The target is a rubredoxin-like domain-containing protein from Bacteroidota.

Target sequence: MTIASCFACGEFKVGAFTPCPACGNAPATLEQEAQSLALTDHYLAPEELEHVRQQAAVGQPIHIDPVFYEQLLQTLRDERTARANRPWWKFW

Starting minibinder: SEEVEALKEIFKRFLRELIRKFRRGEISSSQMKRRLREFLRFLIKYEKEIDEDDEDVKEMVRKMKNFLRRLYIFWERYDDEDILEILEDALD

Structure prediction before any mutation:
Amino acid sequence: MTIASCFACGEFKVGAFTPCPACGNAPATLEQEAQSLALTDHYLAPEELEHVRQQAAVGQPIHIDPVFYEQLLQTLRDERTARANRPWWKFW
Amino acid sequence: SEEVEALKEIFKRFLRELIRKFRRGEISSSQMKRRLREFLRFLIKYEKEIDEDDEDVKEMVRKMKNFLRRLYIFWERYDDEDILEILEDALD
Repeated sequence: MTIASCFACGEFKVGAFTPCPACGNAPATLEQEAQSLALTDHYLAPEELEHVRQQAAVGQPIHIDPVFYEQLLQTLRDERTARANRPWWKFW
Repeated sequence: SEEVEALKEIFKRFLRELIRKFRRGEISSSQMKRRLREFLRFLIKYEKEIDEDDEDVKEMVRKMKNFLRRLYIFWERYDDEDILEILEDALD
């Protein structure tokens, strides 16, 4: 069970790709999926998720490190295209 | 290189300990995620300290970070048992 902050409104939800119970948005593009993954308890501690929620509630933009965002976006693209010649977990 | 092999061994021991503890019920799914998050943060900090001439160490850290990003995408779609099976197969 993943705890996430909504990419659109910052409110907490269960699952990165699920519809937000507060605003109804779900990620619809790879870009929005990357933003949604960045805002999960996979990467953020509970206090960092709370900070995102609080910032969004007062109208501040949700900041995601651009290098980290691009890495997530590239990973999602690789998953979609099936570019690996072998199981991705056998990288060594 | 000797450095790459040491880094691989550190990561494998870390993953083996996580798997063992989770299967024994000693840590929760959320505690497992926390430890993976902490290890990813260690990799990011460690990467900044790698000599720019040590391309093989930098490449291995990049592969480890990519592995974790792909694991998290997979974890959004599959349950904890599927994750453990991936990790066990990666270590086999």

All structures and binding outcomes here are computer predictions, not measurements.

## Variant 1

The starting binder, our first incumbent, receives R to H at position 37 in helix 2, plus K to T at 65, R to G at 70 and Y to M at 72 in helix 3. R37 touches target D41 through A45, R70 target T75 and W88, and Y72 target H42 and Y43; K65 has no steady partner. Is this variant a weaker or stronger partner?

Result: Far weaker, the prediction says. No reliable pose emerges. Glycine may cost both packing and helix stability, though no mutation is isolated.

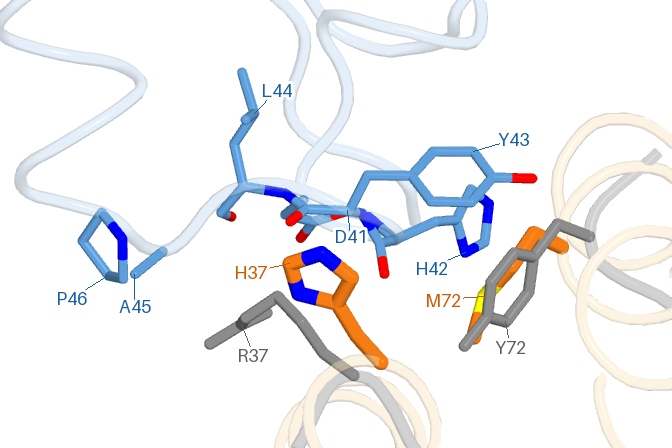
R to H at 37 and Y to M at 72, overlaid on the earlier pose near target D41 through P46, with old side chains gray, new ones orange and target residues blue. Throughout, dashed lines are the polar contacts of just the one model drawn; the text counts only contacts that most of the models share.

## Variant 2

The binder takes K to R at position 33, E to T at 76 and A to V at 90. K33 (helix 2) hydrogen-bonds to target M1 and T2, E76 (helix 3) to target T2, A16 and H42, and A90 (helix 4) rests against target W89. Does this raise binding?

Result: It doesn't; predicted binding falls steeply, with no dependable pose. Threonine is plausibly too short to reach glutamate's partners.

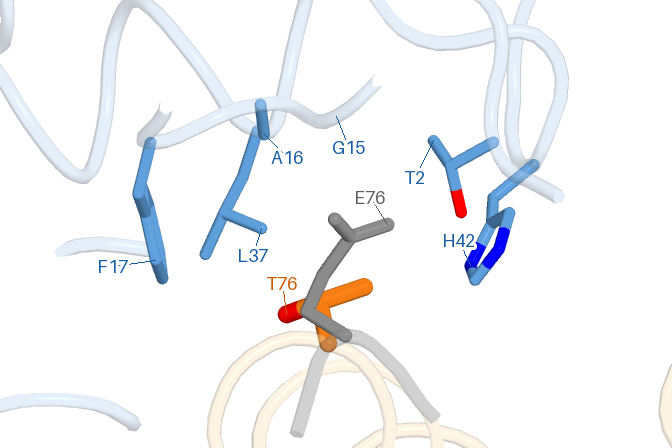
E to T at 76, beside target T2, A16, F17 and H42.

## Variant 3

Helix 3 receives K to R at position 63, which touches target F91, and Y to R at 72, which touches target H42 and Y43. Should we consider this a downgrade?

Result: Yes, a large predicted downgrade, and the binder's placement is uncertain. The first swap conserves charge, so a long, charged side chain at 72 is the likelier problem.

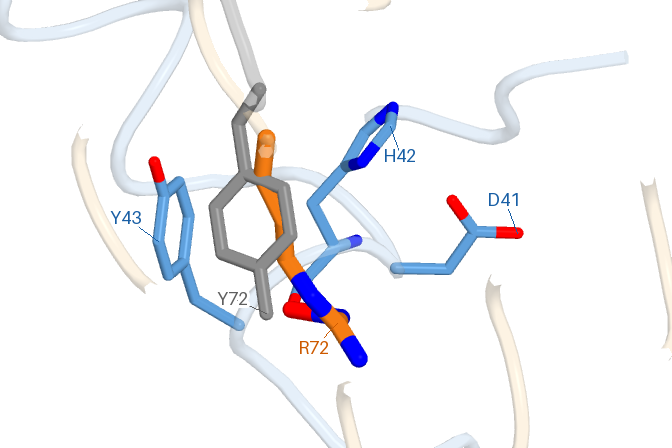
Y to R at 72, beside target D41, H42 and Y43.

## Variant 4

Helix 3 takes Y to A at position 72, F to V at 74 and Y to E at 78; helix 4 takes A to L at 90. Y72 meets target H42 and Y43, F74 target W88, and A90 target W89 and W92, while Y78 has no lasting contact. How is the favourability of binding affected?

Result: It goes up in the model, and this becomes the incumbent. A72 and V74 keep their partners, and E78 stays free. L90 now nestles against target W89, F91 and W92, suggesting that leucine buries more of this aromatic tail, although the mutations share the credit.

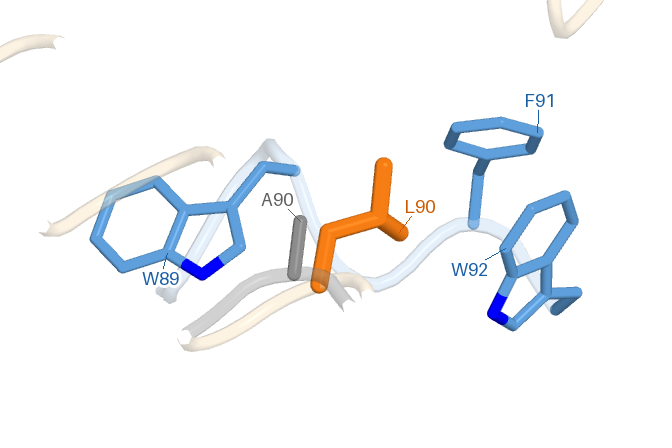
A to L at 90, beside target W89, F91 and W92.

## Variant 5

Next come L to K at position 71, E to K at 76 and L to I at 90. Binder L71 touches target W88, E76 bonds to target T2, A16 and H42, and L90 lies against the aromatic tail. What is the expected outcome?

Result: Probably much diminished binding, with no trustworthy pose computed. Lysine cannot accept hydrogen bonds as E76 does, and a charge at 71 may disturb nonpolar packing.

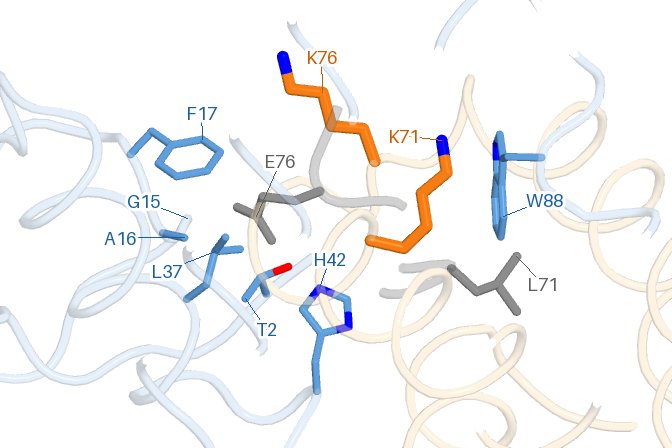
E to K at 76 and L to K at 71, overlaid on the earlier pose near target T2, H42 and W88.

## Variant 6

The mutations are I to V at position 19 in helix 1, D to P at 51 in a loop, K to N at 63 and M to Q at 64. Only binder K63 and M64 steadily touch the target, both at its F91. Does binding go down?

Result: No, it is predicted to stay about level, and the incumbent remains. N63 and Q64 still reach target F91, although binder M60 loses it. These positions seem to tolerate neutral polar groups.

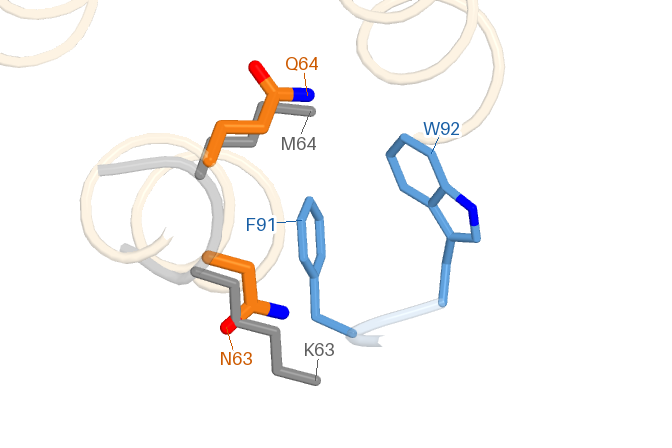
M to Q at 64 and K to N at 63, beside target F91 and W92.

## Variant 7

Helix 3 takes K to L at position 63 and R to I at 69. K63 touches target F91; R69 lies against target Y43, Q71 and L72 and hydrogen-bonds to target Q71 and T75. Does this make a weaker or stronger partner?

Result: Stronger, by prediction, so both mutations carry forward. L63 keeps target F91. I69 gives up those two bonds, retains a backbone bond to target Y43 and gains target F68, while binder R70 reaches target E79. Nonpolar side chains may suit these aromatic surfaces better than flexible, charged ones.

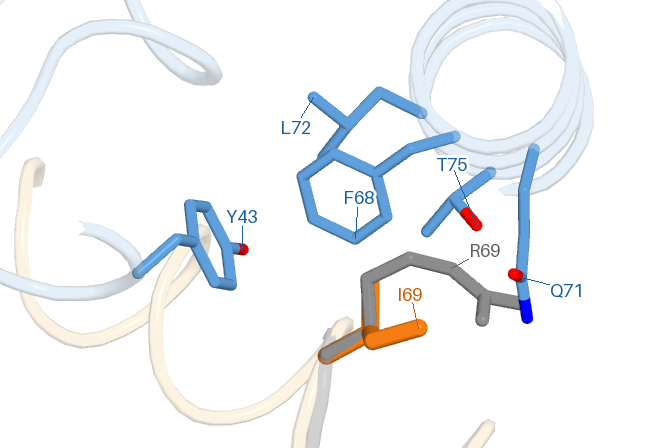
R to I at 69, beside target Y43, F68 and Q71.

## Variant 8

The binder receives K to E at position 33, L to I at 63, F to L at 67 and W to Y at 75. K33 forms a salt bridge with target D41. In helix 3, L63 and F67 meet the target's tail, and W75 target H42. Is binding raised?

Result: No, modelled binding drops sharply and the pose shifts. E33 bonds to target H42, Y75 to target M1, and I63 adds target W88. However, the salt bridge disappears, L67 disengages and binder R37 loses contacts. Repulsion between E33 and target D41 may contribute.

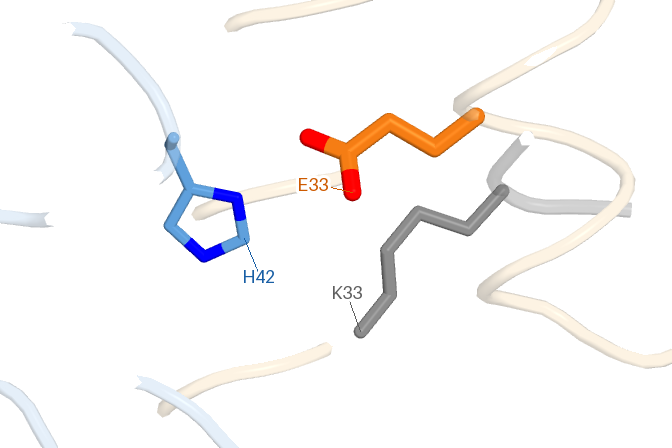
K to E at 33 near target H42, with the old binder overlaid on the new pose.

## Variant 9

Here we have R to H at position 37, F to L at 67, I to V at 69 and D to G at 89. Binder R37 touches target D41 through L44, F67 the tail, and I69 target Y43, F68 and Q71. D89, in helix 4, bonds to target W89 and K90. Is this a downgrade?

Result: No, essentially a lateral move in the model, so the incumbent stays. H37 finds target Y43 and F68, V69 target L72 and T75, and L67 holds the tail, which G89 only grazes. New contacts, including binder K65 bonding to target Q71, may offset the losses.

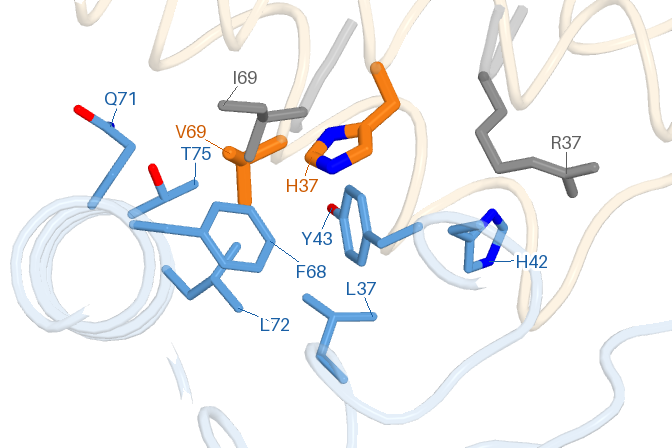
R to H at 37 and I to V at 69, near target Y43, F68, L72 and T75.

## Variant 10

Helix 3 takes M to I at position 64, F to V at 67, R to N at 70 and R to W at 77. M64 and F67 meet the tail, R70 touches target T75, E79 and W88, and R77 pairs with target E33 and E79. What happens to the favourability of binding?

Result: It goes far down in the prediction, and no convincing pose remains. Removing arginines beside acidic target residues probably hurts, and beta-branched isoleucine and valine may weaken the helix.

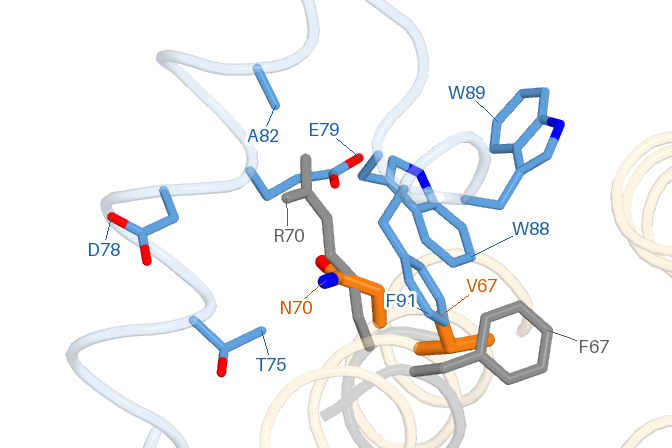
R to N at 70 and F to V at 67, near target T75, E79, W88 and F91.

## Variant 11

The mutations are R to K at position 41 (helix 2), V to Y at 57 (helix 3) and D to A at 80 (helix 4). Only R41 has steady partners, the target's Y43 backbone and E48. What outcome should we expect?

Result: Probably improved binding, the model says, giving a new incumbent. K41 keeps the salt bridge to target E48 but loses the backbone bond, and Y57 and A80 stay off the target. Binder I44 newly touches target F68, which may help, but the contacts do not clearly explain the gain.

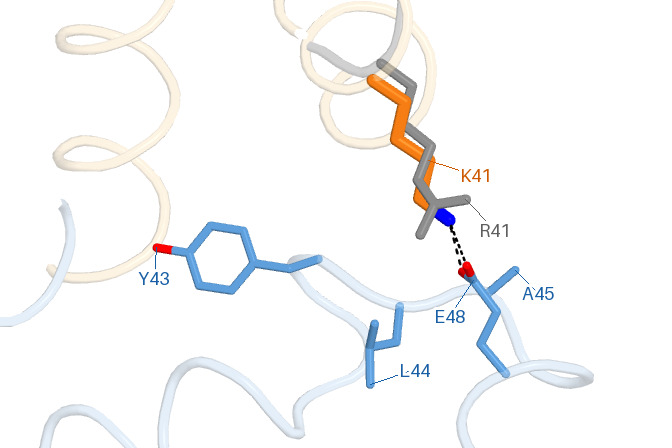
R to K at 41, beside target Y43 and E48.

## Variant 12

The binder takes K to W at position 8, F to M at 67, V to W at 74 and L to E at 90. All touch the tail: K8 (helix 1) at target W92, V74 at target W88, and F67 and L90 across its rings. Does binding fall?

Result: Yes, predicted binding falls. The pose shifts, W74 bonds to target E79, and W8, M67 and E90 lack steady contacts. Losing the grip on the tail is the likely cost.

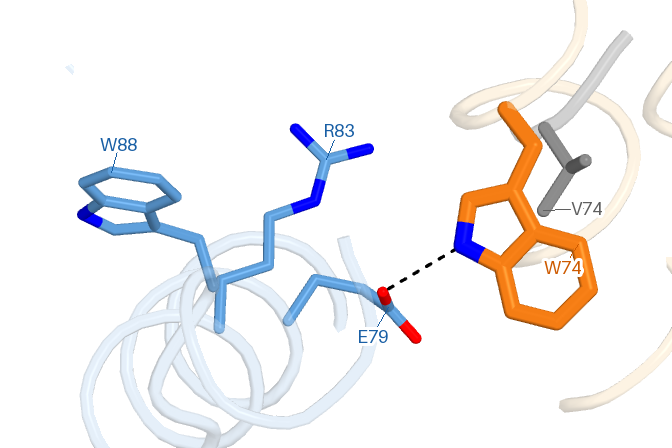
V to W at 74, beside target E79, R83 and W88.

## Variant 13

Consider K to R at position 8, against target W92, with M to T at 60, in helix 3 against target F91. Is this a weaker or stronger partner?

Result: Weaker, it appears from the model. R8 keeps target W92, which binder M64 also reaches, but T60 loses contact. Threonine is probably too short to replace methionine here.

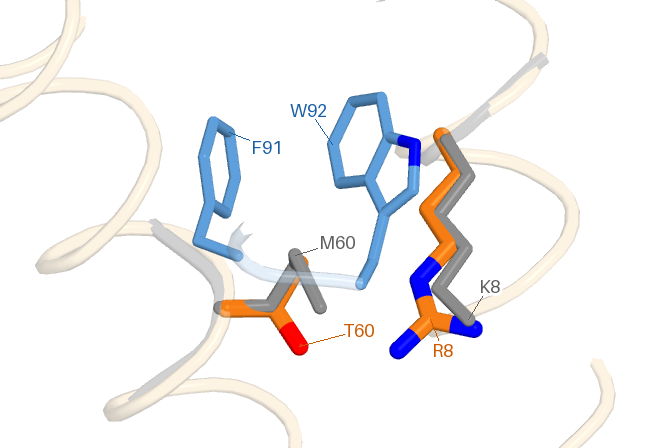
K to R at 8 and M to T at 60, beside target F91 and W92.

## Variant 14

The mutations are E to D at position 17 in helix 1 and D to E at 56 in helix 3, neither in steady contact with the target. Do they raise binding?

Result: They don't; computed binding is flat, and the incumbent stands. Both remain outside the interface with their charge intact, which likely explains it.

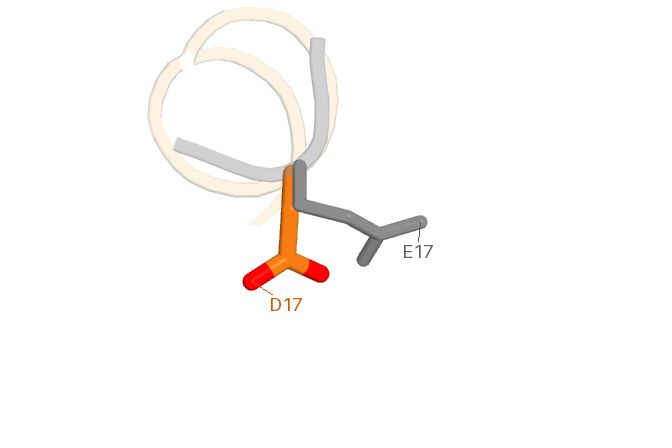
E to D at 17, with no target residue near enough to draw.

## Variant 15

The binder receives K to V at position 12 and K to Y at 33. K12, in helix 1, touches target W92, while K33 bonds to target M1, T2 and D41. Would we call this a downgrade?

Result: Yes, a severe one in the prediction. V12 loses contact. Y33 meets target H42 and Y43 but forfeits lysine's bonds, and binder R37 lets go of target D41, H42 and L44. Tyrosine apparently cannot sustain this polar network, though V12 may share the blame.

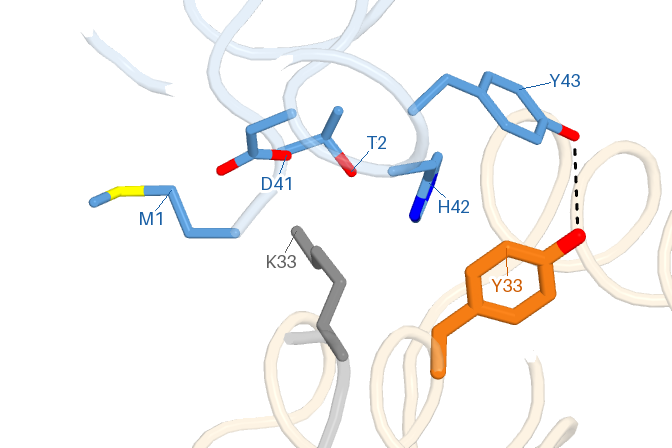
K to Y at 33, beside target M1, T2, D41, H42 and Y43.

## Variant 16

The mutations are K to F at position 12, L to W at 63, R to Y at 70 and L to F at 71. Binder K12 touches target W92, L63 target F91, and R70 target T75, E79 and W88; L71 just brushes target W88. How does the favourability of binding respond?

Result: It is predicted to drop greatly. Y70 keeps arginine's neighbours and W63 moves to target W92, but F12 and F71 sit free, and binder F11, M60 and M64 lose tail contacts. The added rings may disrupt an already close fit.

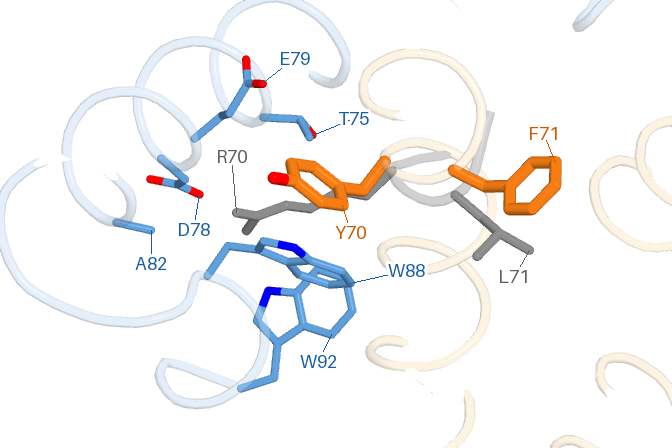
R to Y at 70 and L to F at 71, near target T75, E79 and W88.

## What the predictions favor

Variant 11, which also carries the mutations of variants 4 and 7, is the best design, predicted to bind far better than the start.

Final sequence: SEEVEALKEIFKRFLRELIRKFRRGEISSSQMKRRLREFLKFLIKYEKEIDEDDEDYKEMVRLMKNFLIRLAIVWEREDAEDILEILEDLLD

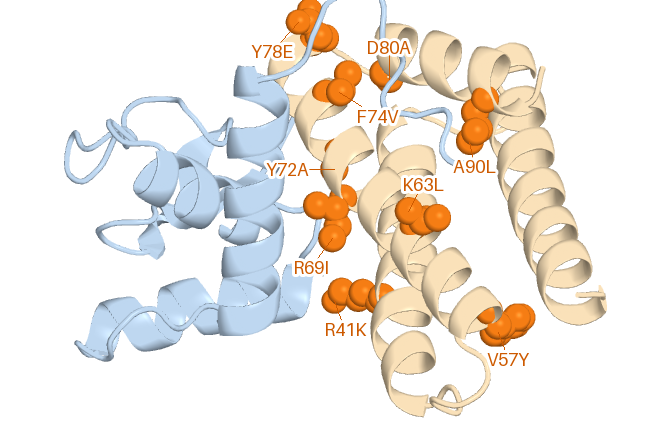
The final complex, with the target pale blue, the binder pale orange and side chains that differ from the start as orange spheres.

The predictions favor a largely nonpolar cradle for target W88, W89, F91 and W92, built from binder M60, L63, F67, V74 and L90. They also favor nonpolar I44 and I69 against target F68, while a small alanine suffices at binder position 72.

Elsewhere they favor specific polar partners: binder K33 for target M1, T2 and D41, binder E76 for target T2, A16 and H42, binder K41 for target E48, and binder R70 and R77 near target E79.

They disfavor replacing binder K33, R70 or E76, shortening M60, putting charge at binder positions 71, 72 or 90, and crowding the target's tail with extra rings. Because every variant combines mutations, each of these preferences remains an inference.